# Nanobody edits against an HTH arsR-type domain-containing protein

The target is an HTH arsR-type domain-containing protein from Peptococcaceae.

Target sequence: MEELADIFKALSNPHRLSIFQELLHREGFRVREGHSCCGRHDGRCCVGELGRVVDLAPSTISHHIKELKNAGLINIDKQGSFLYCTVNWDIWQKVVDFFGQ

Starting nanobody, numbered sequentially like the target: QVQLVESGGGLVQAGGSLRLSCAASGYSISDLNMGWFRQAPGKEREGVAAMLLRGLLILYADSVKGRFTISRDKGKNTVYLQMDSLKPEDTATYYCAANDGSSSYPEFDQWGQGTQVTVSS

In silico complex, binder last:
Amino acid sequence: MEELADIFKALSNPHRLSIFQELLHREGFRVREGHSCCGRHDGRCCVGELGRVVDLAPSTISHHIKELKNAGLINIDKQGSFLYCTVNWDIWQKVVDFFGQ
Amino acid sequence: QVQLVESGGGLVQAGGSLRLSCAASGYSISDLNMGWFRQAPGKEREGVAAMLLRGLLILYADSVKGRFTISRDKGKNTVYLQMDSLKPEDTATYYCAANDGSSSYPEFDQWGQGTQVTVSS
Repeated sequence: MEELADIFKALSNPHRLSIFQELLHREGFRVREGHSCCGRHDGRCCVGELGRVVDLAPSTISHHIKELKNAGLINIDKQGSFLYCTVNWDIWQKVVDFFGQ
Repeated sequence: QVQLVESGGGLVQAGGSLRLSCAASGYSISDLNMGWFRQAPGKEREGVAAMLLRGLLILYADSVKGRFTISRDKGKNTVYLQMDSLKPEDTATYYCAANDGSSSYPEFDQWGQGTQVTVSS
């Protein structure tokens, strides 16, 4: 229950909702031949691309990405100068299960 | 090994409606992540609607929100795409897709043959 409360707190911000919704959309339609994002074809999306899509400055999106990571909603992988974000689907499953009770 | 068969495509006037059906066999659709994708000539295939996490998460492409509705009938083991207020830019081959939901991680890897939808102006 405390884990879910932390998740809901992280999502109580419109920017973090928009970022997380964009990630859900990209990964929720994932196929074997995924679209390229920052040189990756595995469906992962870099922080730079997310900032452009949700129209947020780099420092602003970095802050919100950190909050989503700290809540366990996303994973971050650093490759060179790029940060890549993915949804933690196991954690999101717990949220969805809560509402499907 | 799930088999997916789409039906319901056709020619329709702009502003009209169609309902696509995707009959599944080999697995219960309750155990699958299901989705609809489309591809127009000269364009990349795009996701249209998805029903994930045993039907508890539904996603739509922004371009179809409010006009398209994904639904299912567990008794018929069939997934539907109700397409309302159709526009010429909705013209495409529509594909039903699935994965077996055994992982929380979605990756559509089972596909139907596709059904053509043509929206005339």

Every structure and effect described here comes from computational prediction rather than measurement.

## CDR2 and CDR3 around target F29

Trial 1 makes the CDR2 edit L59->F, which is predicted to destabilize the complex severely. In the starting design, the first incumbent, L59 rests against target G28 and F29. Phenylalanine is also hydrophobic but larger and flatter, and may fit less well in this setting. The variant has no reliable pose with which to check that idea.

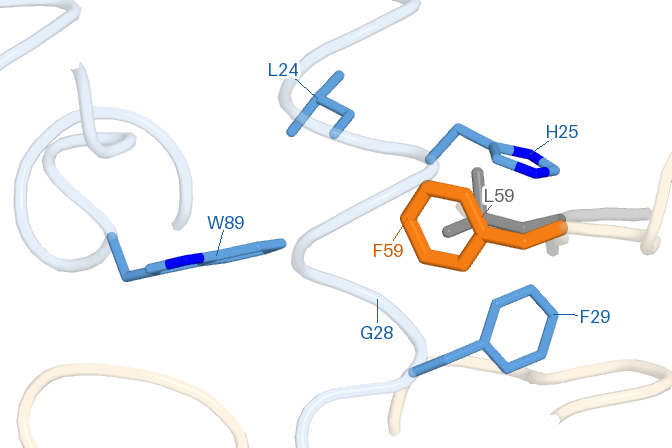
The binder edit L59->F near target L24, H25, G28, F29 and W89, with the old side chain gray, the new one orange and target residues blue. Only one of the repeated predictions is pictured each time, with dashes for its possible hydrogen bonds; the text follows the consensus of the predictions, so the two can differ.

Trial 2 combines L57->Y and L59->T in CDR2 with F108->M in CDR3, and computed binding goes down sharply. The incumbent's L57 lies against target W89, while L59 and F108 both touch target F29. F108 also forms a backbone-to-backbone hydrogen bond with target R30. Three hydrophobic contacts are altered at once and the model cannot place the binder confidently, so no single edit can be blamed.

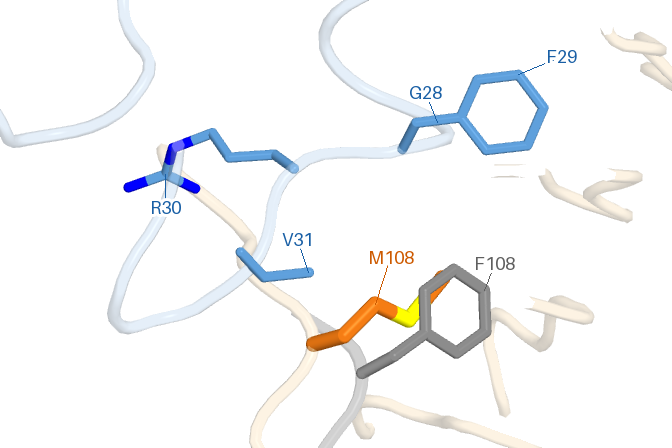
The edit F108->M beside target G28, F29, R30 and V31.

With A50->P and F108->Y, trial 3 is far less likely to bind, by the model. Both original residues contact target F29. Proline removes a backbone NH and could distort the strand carrying position 50, while tyrosine adds a hydroxyl that needs a partner. Without a trustworthy pose, both explanations remain conjecture.

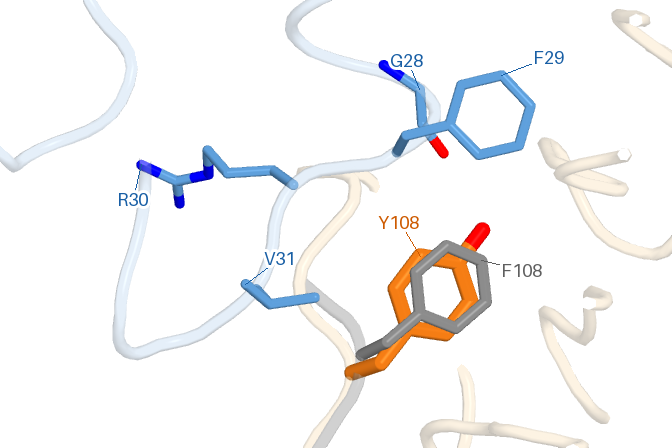
The edit F108->Y, laid onto the incumbent's pose, with target G28, F29, R30 and V31.

Trial 4 tests F108->V alone, and the modelled interface deteriorates badly. No dependable pose remains. Valine can in principle make the same backbone bond to target R30, so the likelier loss is the broad aromatic surface that phenylalanine presents to target F29.

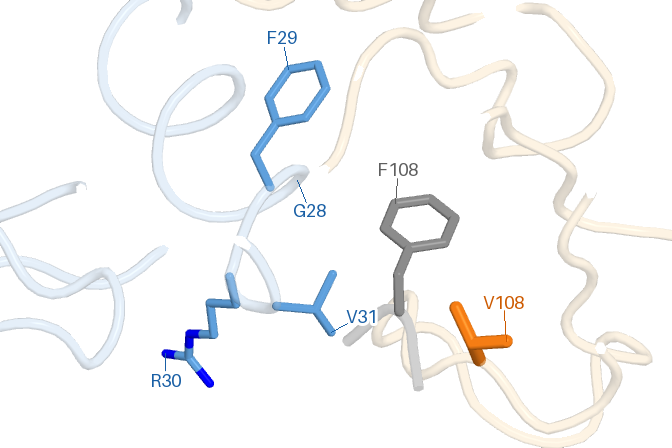
The edit F108->V next to target G28, F29, R30 and V31.

Trial 5 pairs F108->V with L52->T and is expected to be a much weaker binder. The incumbent's L52 covers target G28, which a short, polar threonine may do less well. The pose is again uncertain, and since the valine edit suffices for a large loss, the effect of threonine is unknown.

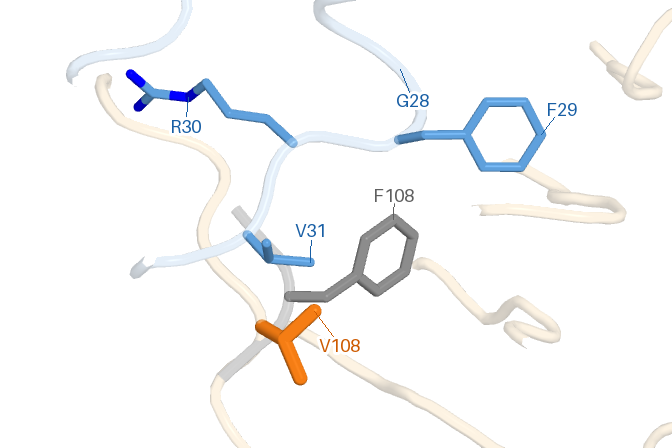
The edit F108->V, overlaid on the incumbent's pose, among target G28, F29, R30 and V31.

## CDR3 along the target's R30 loop

Trial 6 introduces Y105->R and E107->L, which together are predicted to stabilize the complex. Previously, binder Y105 hydrogen-bonds to target R30 and lies against R30 and W89, while binder E107 forms a salt bridge with R30. The new R105 bridges to target E27 and contacts R30, T86 and W89, although it brings like charge close to R30. L107 spreads along target R30, V31 and R32.

The hydrogen bond from framework E44 to target H35 disappears. Wider nonpolar contact and the new ion pair plausibly outweigh the losses, but the two edits cannot be credited separately. Both are carried forward in the new incumbent.

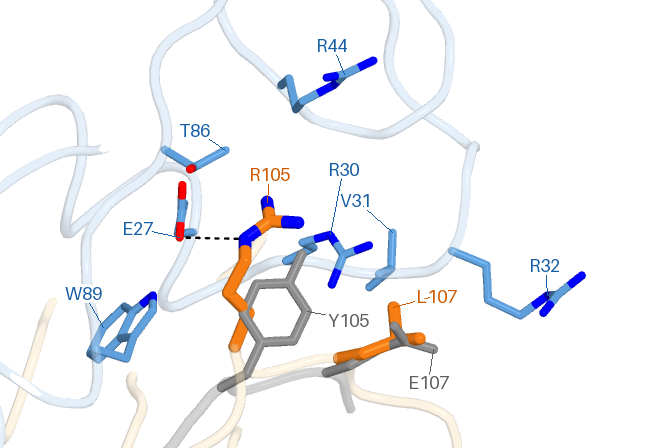
The edits Y105->R and E107->L with target E27, R30, V31, R32, R44, T86 and W89.

## CDR2 on the helix bearing W89 and W92

In trial 7, G55->W, computed binding goes up. The glycine has no lasting contact with the target, whereas tryptophan lies against target W89 and W92, hydrogen-bonds to Q93 and makes a backbone hydrogen bond with W92. Its large ring, with a polar NH, seems well suited to this aromatic patch.

Nearby contacts rearrange. Binder L52 and L53 leave target W89, and L53 also leaves V96, while binder L57 reaches target L24 and P106 reaches G28. W55 joins the incumbent.

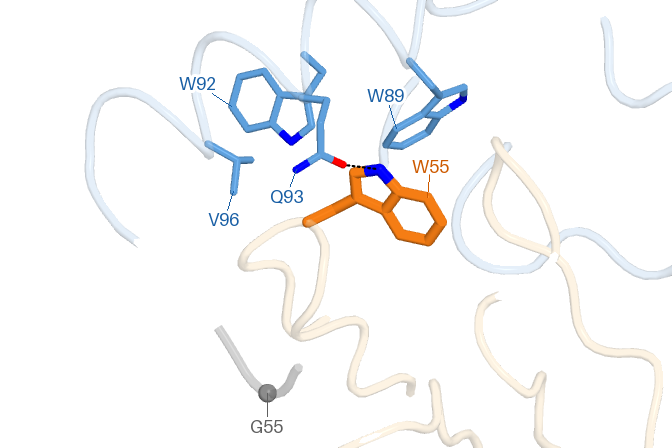
The edit G55->W, with the old binder laid onto the new pose, beside target W89, W92, Q93 and V96.

Trial 8, L56->G, leaves computed binding essentially unchanged. Leucine sits against target V96, which glycine only grazes, and binder R54 gains a backbone hydrogen bond with target Q93. Either that bond compensates or the leucine contributes little. The incumbent is retained.

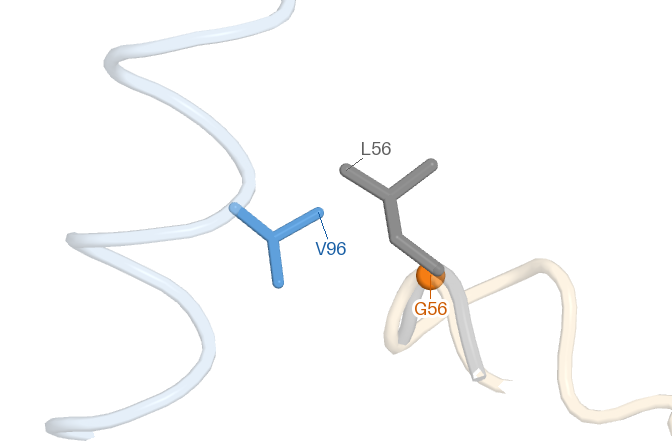
The edit L56->G opposite target V96.

## The loop from G28 to R32 and its flanking helices

Trial 9 brings together L57->Y, R105->Q and L107->D, and the modelled interface deteriorates greatly. Y57 keeps leucine's contact with target L24 but loses W89. Q105 replaces the like-charge approach to target R30 with a hydrogen bond and stays against W89. D107 bonds to the backbone of target R32 but gives up leucine's packing along R30 to R32.

Binder F108 gains a backbone bond with target R32, while W55 loses its own with W92. The new polar contacts appear not to repay the lost packing, though the cost cannot be divided among the edits.

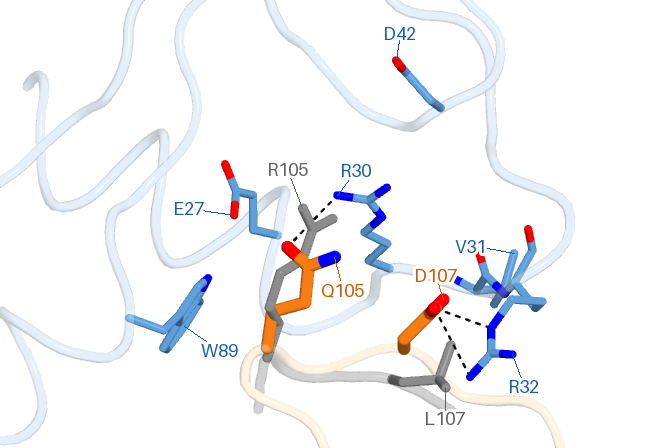
The edits R105->Q and L107->D with target E27, R30, V31, R32, D42 and W89.

A50->I and L59->P, in trial 10, are predicted to destabilize the complex strongly. I50 touches target G28 as well as F29, but P59 retains only F29 of leucine's contacts with H25, G28 and F29. Binder Y60 and P106 lose backbone hydrogen bonds with target H25 and R30, respectively, and F108 comes away from F29. Binder R54 and W55 gain contacts with target Q93. Proline may distort the strand, or isoleucine may crowd the space around F29.

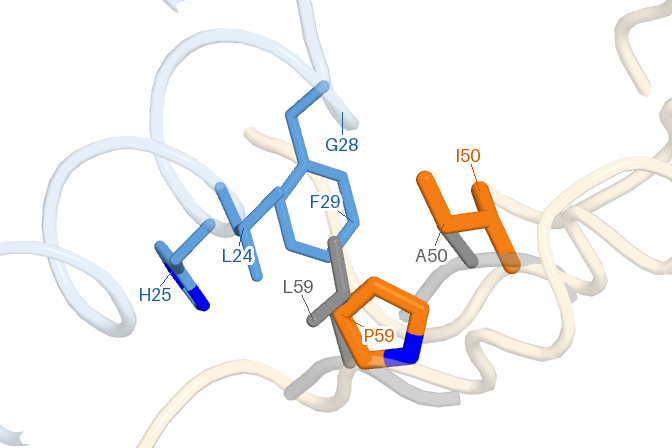
The edits L59->P and A50->I near target L24, H25, G28 and F29.

Trial 11 makes S103->L and F108->S, leaving a design that the model finds much less likely to bind. No credible pose emerges. Binder S103 only brushes target R30, so removal of the ring beside target F29 is the more probable cause, in keeping with F108->V.

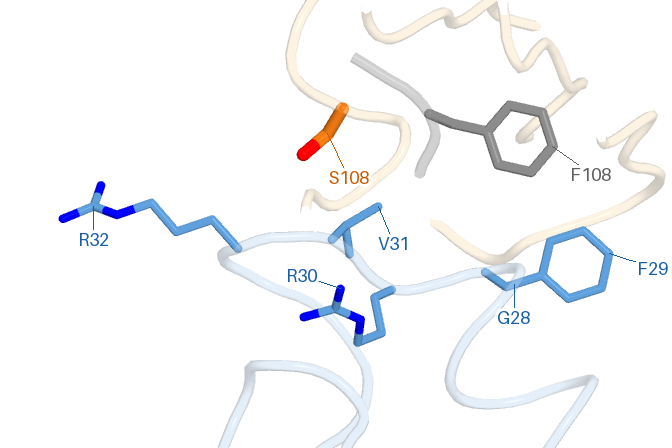
The edit F108->S alongside target G28, F29, R30, V31 and R32.

Trial 12 carries R105->L, P106->F and D109->A, and computed binding goes down steeply. L105 loses arginine's contacts with target R30 and W89. F106 touches target E27, G28 and W89, as proline does, but lacks its backbone bond to R30. A109 gives up only a marginal contact with target R32. The long arginine and rigid proline may together hold CDR3 against the target.

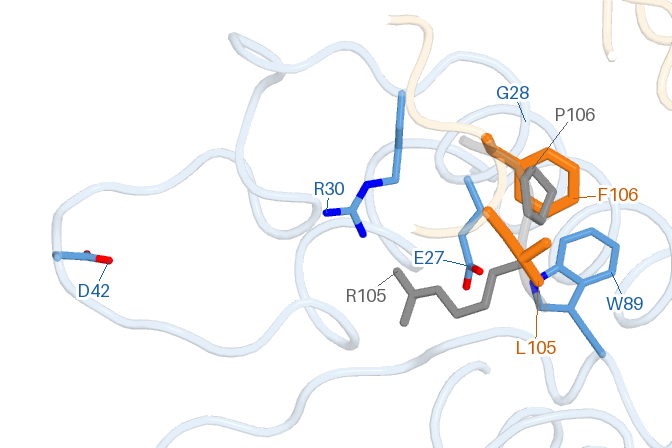
The edits P106->F and R105->L with target E27, G28, R30, D42 and W89.

With L59->F, L107->Y and F108->Y, trial 13 is expected to be a weaker binder. F59 keeps leucine's contacts and adds target L24, so the ring can be accommodated in this background. Y107 shifts from target R30 toward E33, still touching V31 and R32. Y108 contacts target F29 and R30 and hydrogen-bonds to the G28 backbone, but loses the backbone pairing with R30.

Binder L57 gains target W92 and R105 bridges to E33, while L52 leaves G28 and P106 loses its bond to R30. The loss of both backbone bonds to R30 may outweigh the additions.

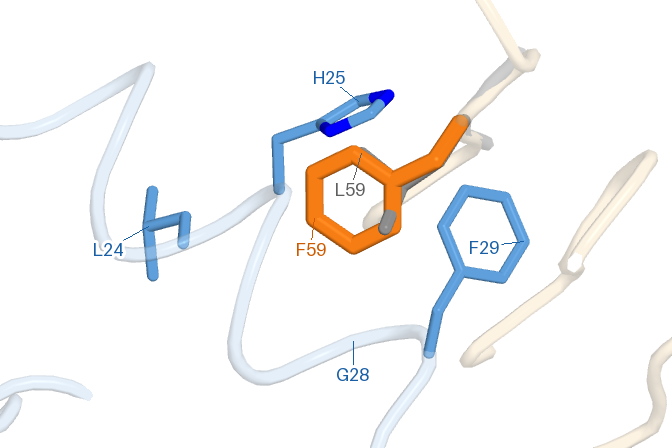
The edit L59->F against target L24, H25, G28 and F29.

Trial 14 applies R54->G, P106->V and F108->W, and the modelled interface deteriorates. G54 loses faint contacts with target Q93 and V96, and V106 keeps the bond to target R30 but leaves E27. W108 preserves the backbone pairing with R30, covers target F29 to V31 and hydrogen-bonds to the G28 backbone.

Although binder L107 gains target E33, binder L52, L57 and R105 lose G28, L24 and W89, respectively. These scattered losses may explain the decline, but they do not identify the edit responsible.

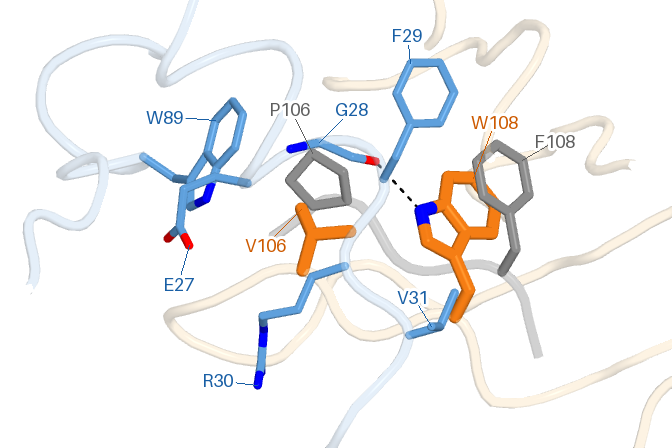
The edits F108->W and P106->V with target E27, G28, F29, R30, V31 and W89.

Trial 15 combines W55->G, L56->N and F108->W, with about the same computed binding as the incumbent. G55 forfeits the contacts with target W89, W92 and Q93, while N56 still touches V96. W108 makes the same contacts as in trial 14. Binder L52 returns to target W89 and L53 to Q93 and V96, but L52 and P106 leave G28 and L57 leaves L24.

Since W55 helps on its own, something probably offsets its removal, perhaps the larger ring at 108. The incumbent stays in place.

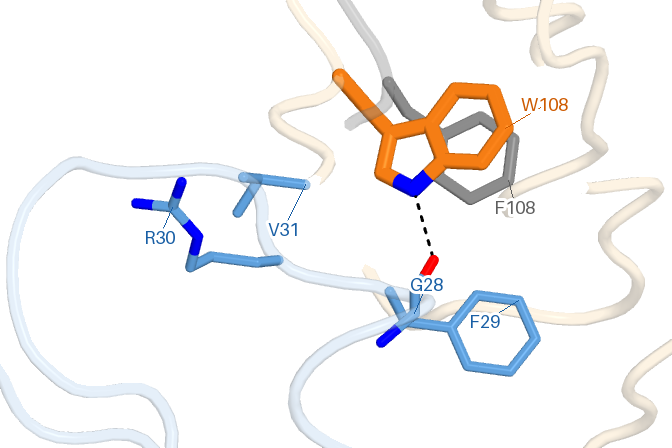
The edit F108->W beside target G28, F29, R30 and V31.

Trial 16 makes A50->S, L56->G and N99->I, and is expected to be a stronger binder. S50 keeps alanine's contact with target F29 and adds a hydrogen bond to the G28 backbone. G56 again only skims target V96, with binder R54 bonding to Q93. Position 99 has no persistent target contact before or after. Binder R105 loses its packing on target R30, and P106 loses both G28 and its bond to R30.

Because L56->G alone is neutral, the serine hydroxyl is a plausible source of the gain, although an indirect effect of I99 cannot be excluded. All three edits are kept.

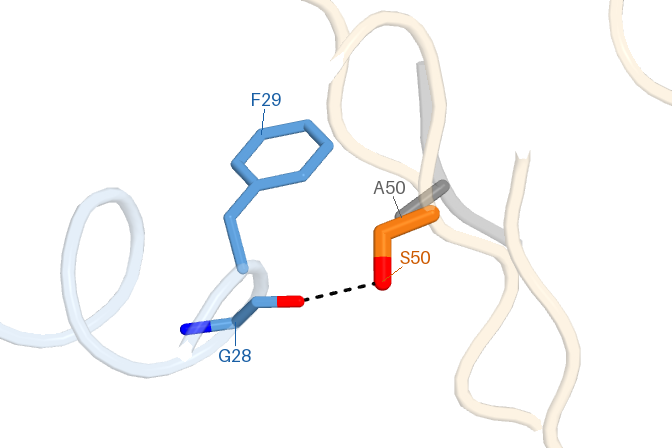
The edit A50->S next to target G28 and F29.

## The interface as a whole

The best design is that of trial 16, carrying A50->S, G55->W, L56->G, N99->I, Y105->R and E107->L. It is predicted to bind far better than the starting nanobody, with moderate confidence in its modelled interface.

Final sequence: QVQLVESGGGLVQAGGSLRLSCAASGYSISDLNMGWFRQAPGKEREGVASMLLRWGLILYADSVKGRFTISRDKGKNTVYLQMDSLKPEDTATYYCAAIDGSSSRPLFDQWGQGTQVTVSS

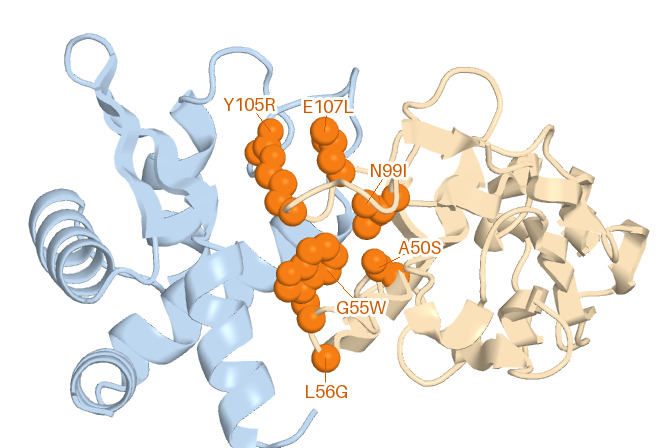
The final complex, with the target pale blue, the binder pale orange and side chains that differ from the start as orange spheres.

The predictions favor a binder that surrounds target G28 and F29 and pairs its backbone with R30. Binder position 108 calls for an aromatic ring: phenylalanine serves, tryptophan may be tolerated, and tyrosine appears only in poorer designs. Leucines at 52, 57 and 59 and a small residue at 50, possibly best as serine, complete this region, with framework F37 and W111 against target V31. On the helix bearing W89 and W92, tryptophan at binder position 55 is favored, whereas 56 needs no side chain. In CDR3, the preferred combination is R105 and P106 against target W89, with L107 along R30 to R32.

The predictions argue against small side chains at 108 and phenylalanine at 59. With less certainty, because these edits come in combinations, they also discourage proline at 50 or 59, replacing P106, and trading the packing at 57 and 107 for polar groups.